The target is a DUF6794 domain-containing protein from Bacteroidota. Its binding site is largely helical, with contributions from strands and loops, and mixes aromatic side chains with charged ones.

Target sequence: MRTVITTIFTTIFLITFQFTFGQKVNDKIEKVKLDTIDGVYIPRDLEDCFVQIDKMLNDSLKIEFKKISEEEFTGKTHFGLGIWMRNNWSLWGGSRLSKYFNDKEIYHPDDMSGIILTSYHRKLTNKNIDLESQISYYKAYWKVAEEPKKKDYPKGVKKIEFNSKQHYTLKEKGLPGLLHIQSNSKNEKTWIYDFHFGWKLIDKIELEKLNKTTYENREEIIRKIYNKK

Starting design, a 90-residue minibinder: MDFEELLEIAFRLIAGLDSSDEDDEDDDEEERYVYERVKELIKNVKDEELKEEFLRELKESYERFENTGDKEGFREVLRFIVKYLWRLKR

This is the structural model for those sequences.
């Protein structure tokens, strides 16, 4: 009797362990195919997000949300509905919804929920969603902060320190800008790098102009240094 | 100092914070300095409901960092607020 009971518990434990282990491995692979995760329906795309959000919000809230700007809506919902979406739609851990965004080169869950919330408010207020413009903004945001790798340094340059940076807005396109300025130059020439404009070797006069920019004139001065209109 | 200048300073400080090693013991002074600068930035936001929301979220995340060591949670709140205000262009 004791041996049979011990054998049954050992067998149950081993079967449970095998199922748990196999499920953890398969969970990562299968999450991008699942309709539900932990009892929560996972939207398949952006339009399906709108359907789910419509079900979650009562008419009174929708009326109030129509009265505020898109910027107010996204700012005020980021830490409420936005957190709920990021967690329950498995945007951190992976899901068919995060795959939908990954296929558009959107990788950060904050950016995914930002697109969903911005687009939902545009739907509520009968505005064009402009998904490609939203994608372009977030892609640029991450790209402008990337420092060049050593393999991409200008010819004959071994070491560049980019401790000086200037933030700006590329106003016509509404894209973020970040100018990287070499801080360890030992001569009258200074390397600058910009995701939008590339590498440029500038002289002392040009560097002094950059150091005197204000936020309002910075894009214009950068364009002049790069010989762009 | 106008709003756009405060925003540029806050963004630069957060970029410096992101480059810091996590096990650097002077991180706590750096976090507090950035917290105070971003708090000052938010106080210049004209939308009172948004200002109150962001001040509350900033304070709660900073207190959570102090109490539990949740540095990443605090940095995520900082990054969103500054990114959002930069995009707002005022």
């Amino acid at each position: 009797m004791r041996t049979v009971i011990t054998t049954i518990f050992t067998t149950i434990f081993l079967i449970t362990f095998q199922f748990t282990f196999g499920q953890k491995v398969n969970d990562k692979i299968e999450k991008v195919k699942l309709d539900t995760i932990d009892g929560v329906y996972i939207p398949r795309d952006l339009e399906d997000c709108f359907v789910q959000i419509d079900k979650m919000l009562n008419d009174s809230l929708k009326i109030e949300f129509k009265k505020i700007s898109e910027e107010e809506f996204t700012g005020k919902t980021h830490f409420g509905l936005g957190i709920w979406m990021r967690n329950n739609w498995s945007l951190w851990g992976g899901s068919r919804l995060s795959k939908y965004f990954n296929d558009k080169e959107i990788y950060h869950p904050d950016d995914m929920s930002g697109i969903i919330l911005t687009s939902y408010h545009r739907k509520l207020t009968n505005k064009n969603i402009d998904l490609e413009s939203q994608i372009s903004y977030y892609k640029a945001y991450w790209k402008v902060a990337e420092e060049p790798k050593k393999k991409d340094y200008p010819k004959g340059v071994k070491k560049i320190e980019f401790n000086s940076k200037q933030h700006y807005t590329l106003k016509e396109k509404g894209l973020p800008g970040l100018l990287h300025i070499q801080s360890n130059s030992k001569n009258e020439k200074t390397w600058i790098y910009d995701f939008h404009f590339g590498w440029k070797l500038i002289d002392k006069i040009e560097l002094e102009k950059l150091n005197k920019t204000t936020y309002e004139n910075r894009e214009e001065i950068i364009r002049k240094i790069y010989n762009k209109k | 100092m106008d709003f756009e200048e405060l925003l540029e300073i806050a963004f630069r400080l957060i970029a410096g914070l992101d480059s810091s090693d996590e096990d650097d013991e002077d991180d706590d002074e750096e976090e507090r300095y950035v917290y105070e600068r971003v708090k000052e930035l938010i106080k210049n936001v004209k939308d009172e409901e948004l200002k109150e929301e962001f001040l509350r979220e900033l304070k709660e995340s900073y207190e959570r960092f102090e109490n539990t060591g949740d540095k990443e949670g605090f940095r995520e709140v900082l990054r969103f607020i500054v990114k959002y205000l930069w995009r707002l262009k005022r």

The binder meets the target mainly through its helices 1, 3 and 4. Each step mutates the incumbent, the best design so far. All structures and effects described here are computational predictions, and none has been confirmed by experiment.

## Step 1: positions 50 and 53

Binder helix 3 receives aspartate in place of Leu50 and isoleucine in place of Glu53. Leu50 rests against target Gly75 and Lys76, while Glu53 only grazes target Lys76 and Phe79. The variant is predicted to bind much more weakly and is discarded. It cannot be placed reliably on the target. Putting a charge where leucine packed is plausibly costly, but the effects of the two mutations cannot be separated.

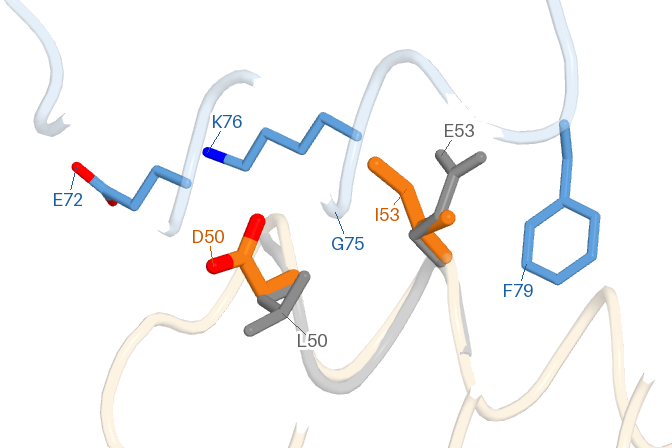
Aspartate in place of Leu50 and isoleucine in place of Glu53, overlaid on the earlier pose, with old side chains gray, new ones orange and target Glu72, Gly75, Lys76 and Phe79 blue. Here and below, any dashes link polar atoms that lie close in one sampled model; only those that persist from model to model count as bonds in the text.

## Step 2: positions 8 and 87

This step puts histidine in place of Glu8, which brushes target His167 and Arg218, and leucine in place of Arg87, which lies against target Tyr137. Predicted binding is far weaker, and the incumbent stays. No dependable complex emerges, so the contacts cannot show which mutation is responsible.

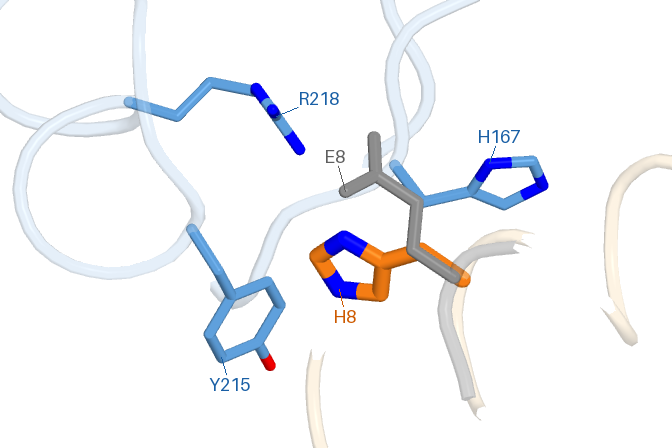
Histidine in place of Glu8, overlaid on the earlier pose near target His167, Tyr215 and Arg218.

## Step 3: positions 4 and 8

Helix 1 takes arginine in place of both Glu4 and Glu8. Glu4 touches target Tyr215 and sits near the like charge of target Glu216; Glu8 skims target His167 and Arg218. The design is predicted to bind more weakly and is dropped. Neither arginine finds a lasting partner, although binder Phe80 gains contact with target Gly75. Added positive charge may be unwelcome near target Arg218.

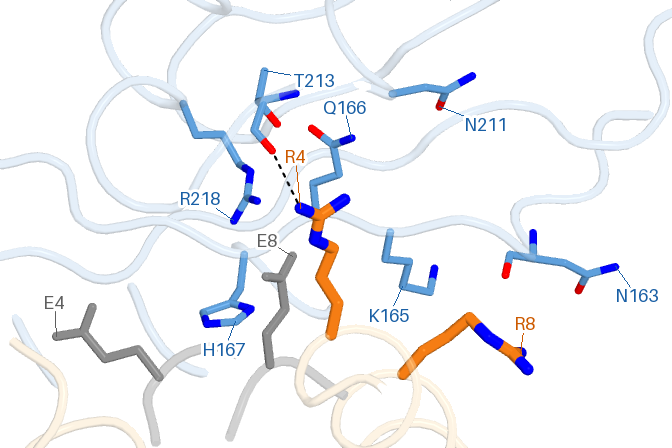
Arginine in place of Glu4 and Glu8, with the old binder overlaid on the new pose near target Lys165, His167 and Arg218.

## Step 4: positions 11 and 77

The mutations are tyrosine in place of Phe11, which contacts target Tyr141 and His167, and threonine in place of Val77, which contacts target Phe79. The pair is rejected, being predicted to bind much more weakly. Its placement is uncertain. Each mutation brings a hydroxyl into a nonpolar contact, and either might be costly to bury.

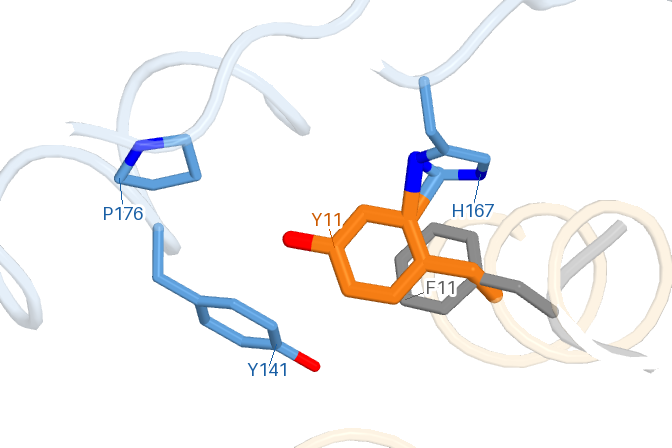
Tyrosine in place of Phe11, beside target Tyr141, His167 and Pro176.

## Step 5: positions 12 and 86

Here the binder has proline in place of Arg12 and tyrosine in place of Trp86. Arg12 just reaches target Lys165. Trp86, in helix 4, lies against target His167 and Pro176 and hydrogen-bonds to target Thr169 and Tyr215. Weaker binding is predicted, so the starting design remains the incumbent. Pro12 grazes target His167, Tyr86 hydrogen-bonds to the backbone of target Tyr168, and binder Glu53 settles onto target Phe79. Proline may distort helix 1, though this step alone cannot assign the loss.

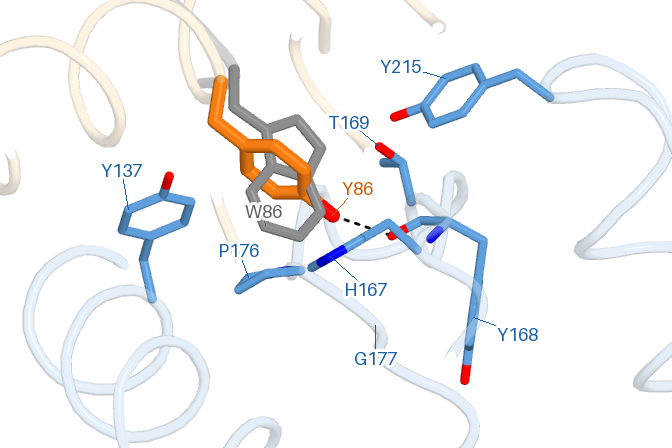
Tyrosine in place of Trp86, with target His167, Tyr168, Thr169, Pro176 and Tyr215.

## Step 6: position 57

The sole mutation is leucine in place of Glu57, a helix 3 residue that leans on target Phe79. This variant is predicted to bind far more weakly and is set aside. It adopts no well-defined binding mode. Although leucine seems a natural partner for an aromatic ring, the position may need a polar tip.

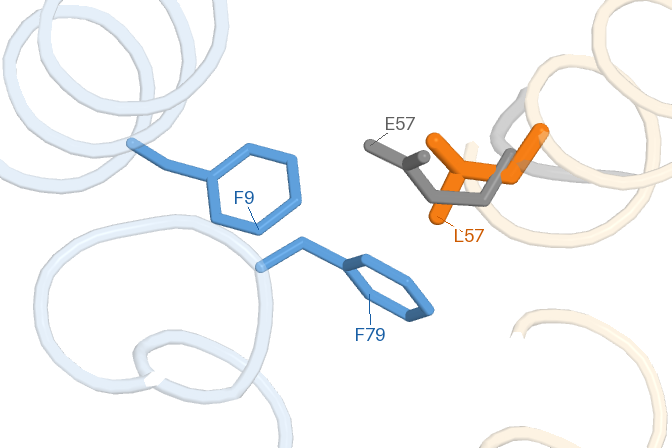
Leucine in place of Glu57, with target Phe9 and Phe79.

## Step 7: position 84

Helix 4 receives asparagine in place of Tyr84, which covers target Glu71 and Gly75 and hydrogen-bonds to the backbone of that glutamate. Predicted binding weakens sharply, and the tyrosine stays. The variant cannot be positioned with confidence. Asparagine is probably too short to reach the same backbone or cover the flat surface at the glycine.

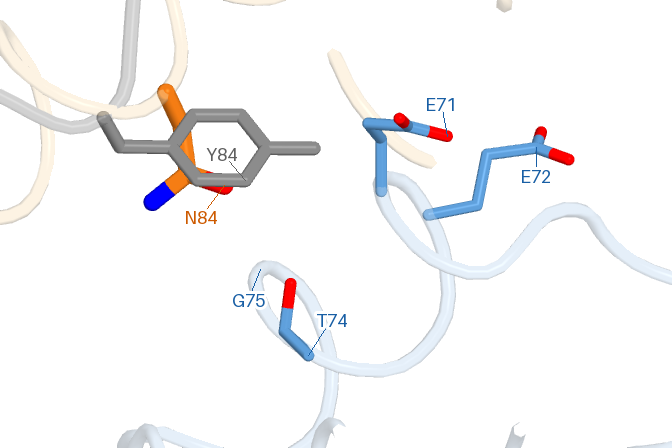
Asparagine in place of Tyr84, overlaid on the earlier pose near target Glu71, Glu72, Thr74 and Gly75.

## Step 8: position 86

Tyrosine in place of Trp86 now appears alone, replacing the ring that contacts target His167, Thr169, Pro176 and Tyr215. The design is predicted to bind more tightly and becomes the incumbent. The binder shifts, with Tyr86 resting on target Thr169 and binder Phe80 reaching target Gly75. The smaller ring may let helix 4 seat better. By comparison, the proline looks responsible for the loss in step 5.

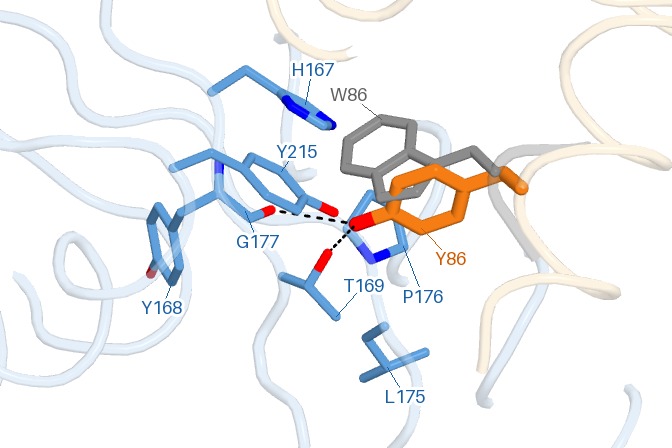
Tyrosine in place of Trp86, among target His167, Thr169, Leu175, Pro176 and Tyr215.

## Step 9: position 57

With glycine in place of Glu57, the binder lacks a side chain that met target Phe79. It is predicted to bind much more weakly, so glutamate is retained. No reliable complex is found. Glycine offers the ring little to rest against and may also loosen helix 3.

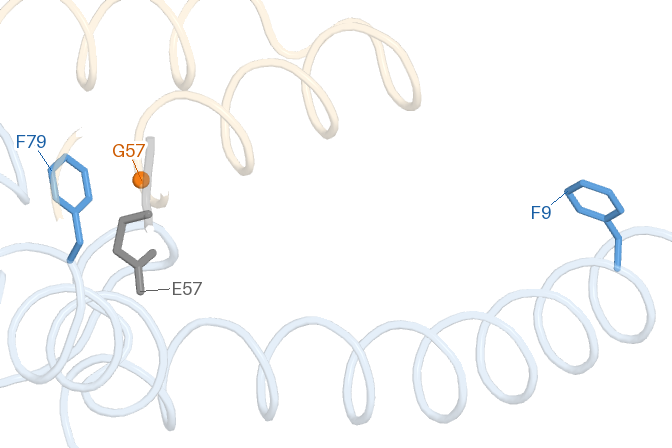
Glycine in place of Glu57, with target Phe9 and Phe79.

## Step 10: position 83

This step puts arginine in place of Lys83, a helix 4 residue that forms a salt bridge with target Asp111 and touches target Tyr141. Tighter binding is predicted, and the mutation is carried forward. Arg83 keeps both contacts and adds target Tyr138. Elsewhere, binder Glu53 meets target Phe79, and binder Tyr86 hydrogen-bonds to the backbone of target Lys171. The flat, charged guanidinium group probably suits an aspartate surrounded by aromatic rings.

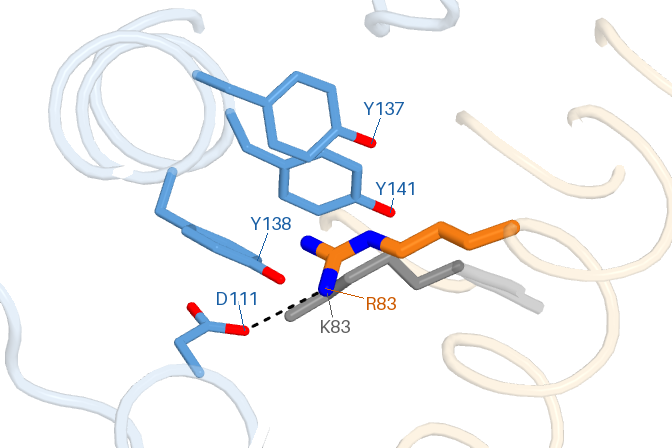
Arginine in place of Lys83, with target Asp111, Tyr137, Tyr138 and Tyr141.

## Step 11: positions 57 and 80

The binder takes aspartate in place of Glu57 and leucine in place of Phe80. Both original residues touch target Phe79, and Phe80 also meets target Gly75 and His78. The result is predicted to bind far more weakly, and neither mutation is kept. Its orientation on the target is unresolved. Both side chains are smaller, so either could leave target Phe79 poorly covered.

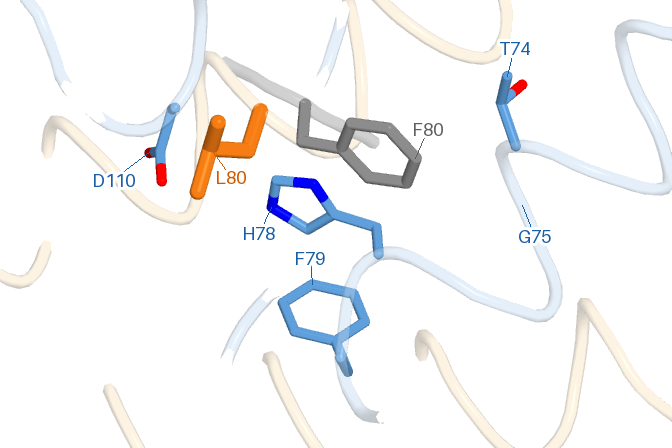
Leucine in place of Phe80, overlaid on the earlier pose near target Gly75, His78 and Phe79.

## Step 12: positions 50 and 57

Helix 3 receives isoleucine in place of Leu50, which contacts target Gly75 and Lys76, and glutamine in place of Glu57, which contacts target Phe79. Predicted to bind more tightly, this design takes over as the incumbent. Both residues keep those partners, and Ile50 adds target Glu72. As the binder shifts, its Tyr84 regains the backbone hydrogen bond to target Glu71, which binder Leu88 now also touches. Binder Glu5 leaves target Tyr215, and binder Phe11 leaves target Thr169 and Gly174. Glutamine preserves the length and polarity that position 57 seems to need, but either mutation could supply the gain.

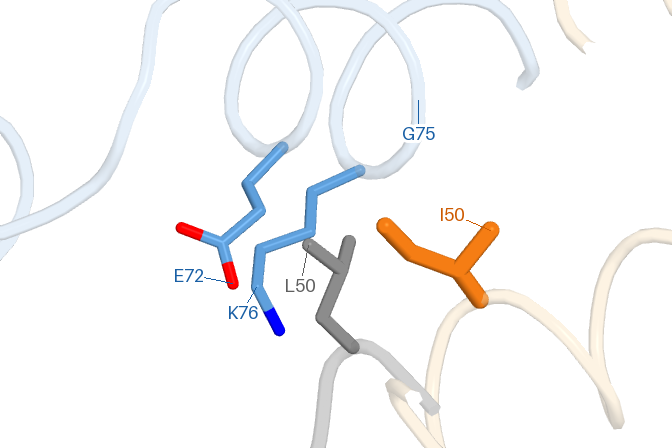
Isoleucine in place of Leu50, with target Glu72, Gly75 and Lys76.

## Step 13: positions 83 and 86

Two starting residues return: lysine in place of Arg83 and tryptophan in place of Tyr86. Arg83 pairs with target Asp111 amid target Tyr137, Tyr138 and Tyr141, whereas Tyr86 now only brushes target Thr169 and Tyr215. Binding is predicted to be much weaker, and the incumbent stands. Lys83 keeps the salt bridge but loses target Tyr137. Trp86 contacts target Tyr141, His167, Pro176 and Gly177 and hydrogen-bonds to target Tyr215, while binder Arg87 approaches the like charge of target Arg122. The outcome agrees with steps 8 and 10: a richly connected side chain need not improve the whole interface.

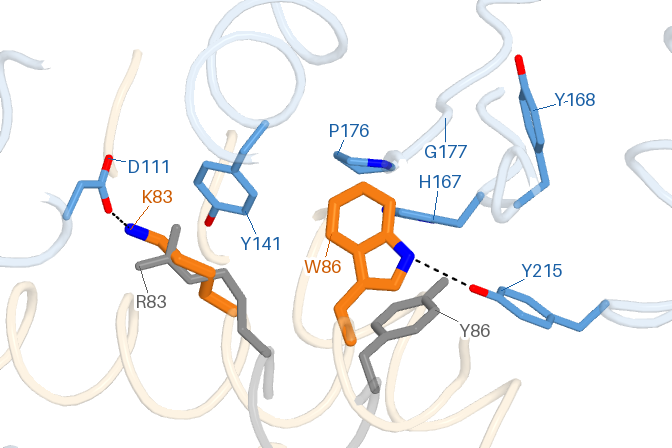
Lysine in place of Arg83 and tryptophan in place of Tyr86, with target Asp111, Tyr141, His167, Pro176 and Tyr215.

## Step 14: position 86

The mutation is proline in place of Tyr86, which lightly touches target Thr169 and Tyr215. The variant is predicted to bind far more weakly and is discarded. It has no trustworthy placement. Because the tyrosine makes so little contact, disruption of helix 4 is the likelier cause.

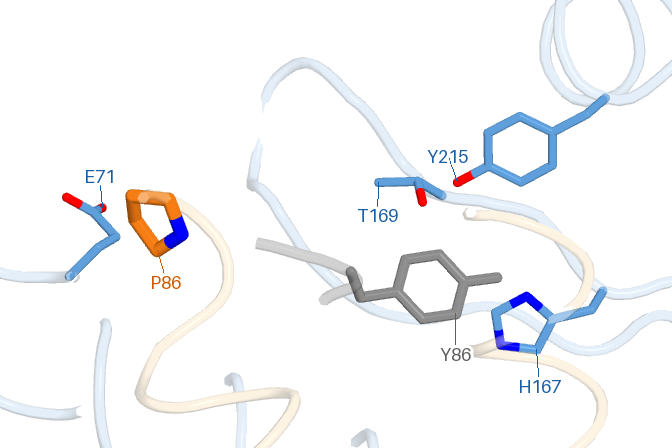
Proline in place of Tyr86, overlaid on the earlier pose near target Glu71, His167, Thr169 and Tyr215.

## Step 15: positions 8 and 76

This step combines alanine in place of Glu8, which rests on target His167, with arginine in place of Glu76, which lies against target Trp92 and His108 near target Asp110. Predicted binding is essentially unchanged, so the incumbent is kept. Ala8 touches target Tyr215. Arg76 retains both ring contacts and forms a salt bridge with target Asp110, but sits close to target Arg86. Attraction and repulsion may cancel, or the two mutations may offset each other.

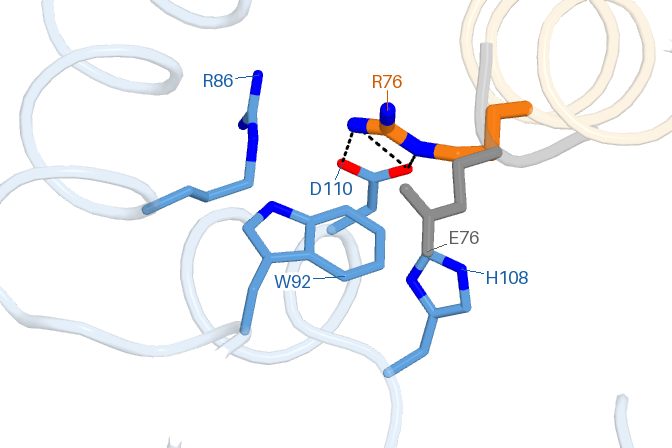
Arginine in place of Glu76, with target Arg86, Trp92, His108 and Asp110.

## Step 16: position 9

Helix 1 takes histidine in place of Ile9, which has no consistent contact with the target. The design is predicted to bind about as tightly as the incumbent and is not adopted. His9 also lacks a partner, which probably explains the tolerance, although binder Glu5 regains target Tyr215 and binder Phe11 regains target Thr169 and Gly174.

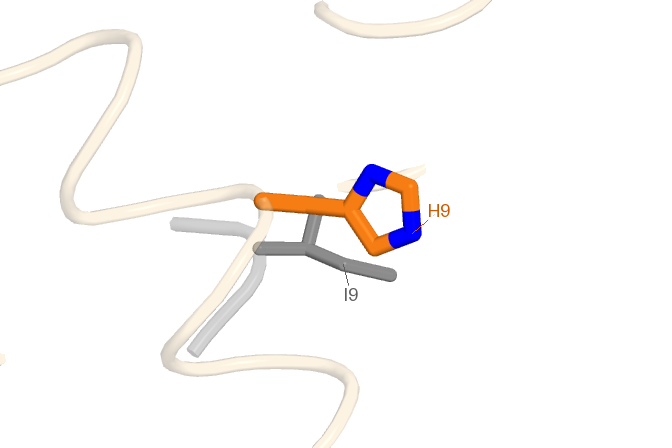
Histidine in place of Ile9, with the old binder overlaid on the new pose and no target residue near enough to draw.

## The final design

The best design comes from step 12 and carries Ile50, Gln57, Arg83 and Tyr86. It is predicted to bind much more tightly than the starting design, with a confidently modelled interface.

Final sequence: MDFEELLEIAFRLIAGLDSSDEDDEDDDEEERYVYERVKELIKNVKDEEIKEEFLRQLKESYERFENTGDKEGFREVLRFIVRYLYRLKR

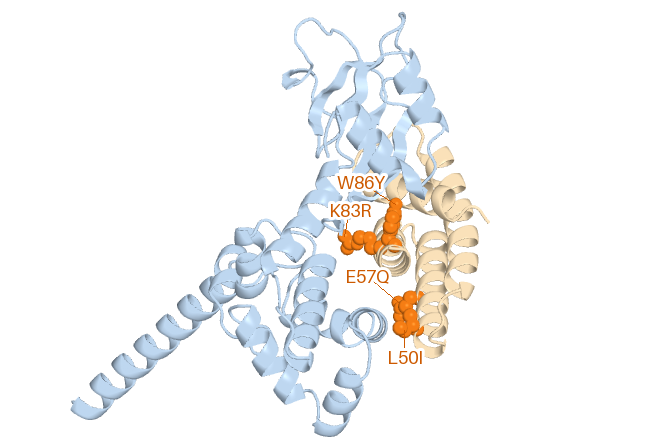
The final complex, with the target pale blue, the binder pale orange and the side chains that differ from the start as orange spheres.

The predictions favor a binder that covers target Gly75 and Phe79 with nonpolar side chains, here Ile50, Phe54, Val77 and Phe80, alongside a long polar residue at binder position 57. On helix 4 they favor arginine at 83, for target Asp111 and the surrounding tyrosines; tyrosine at 84, to reach the backbone of target Glu71; and tyrosine over tryptophan at 86. Acidic residues complete the modelled interface, with binder Asp47 and Glu49 pairing with target Lys76, and binder Glu4 with target Arg218.

They disfavor proline in the contacting helices, leucine or glycine at binder position 57, and asparagine at 84. Charge at 50, hydroxyls at 11 and 77, a smaller residue at 80 and arginines at 4 and 8 also look best avoided, though that evidence comes only from paired mutations.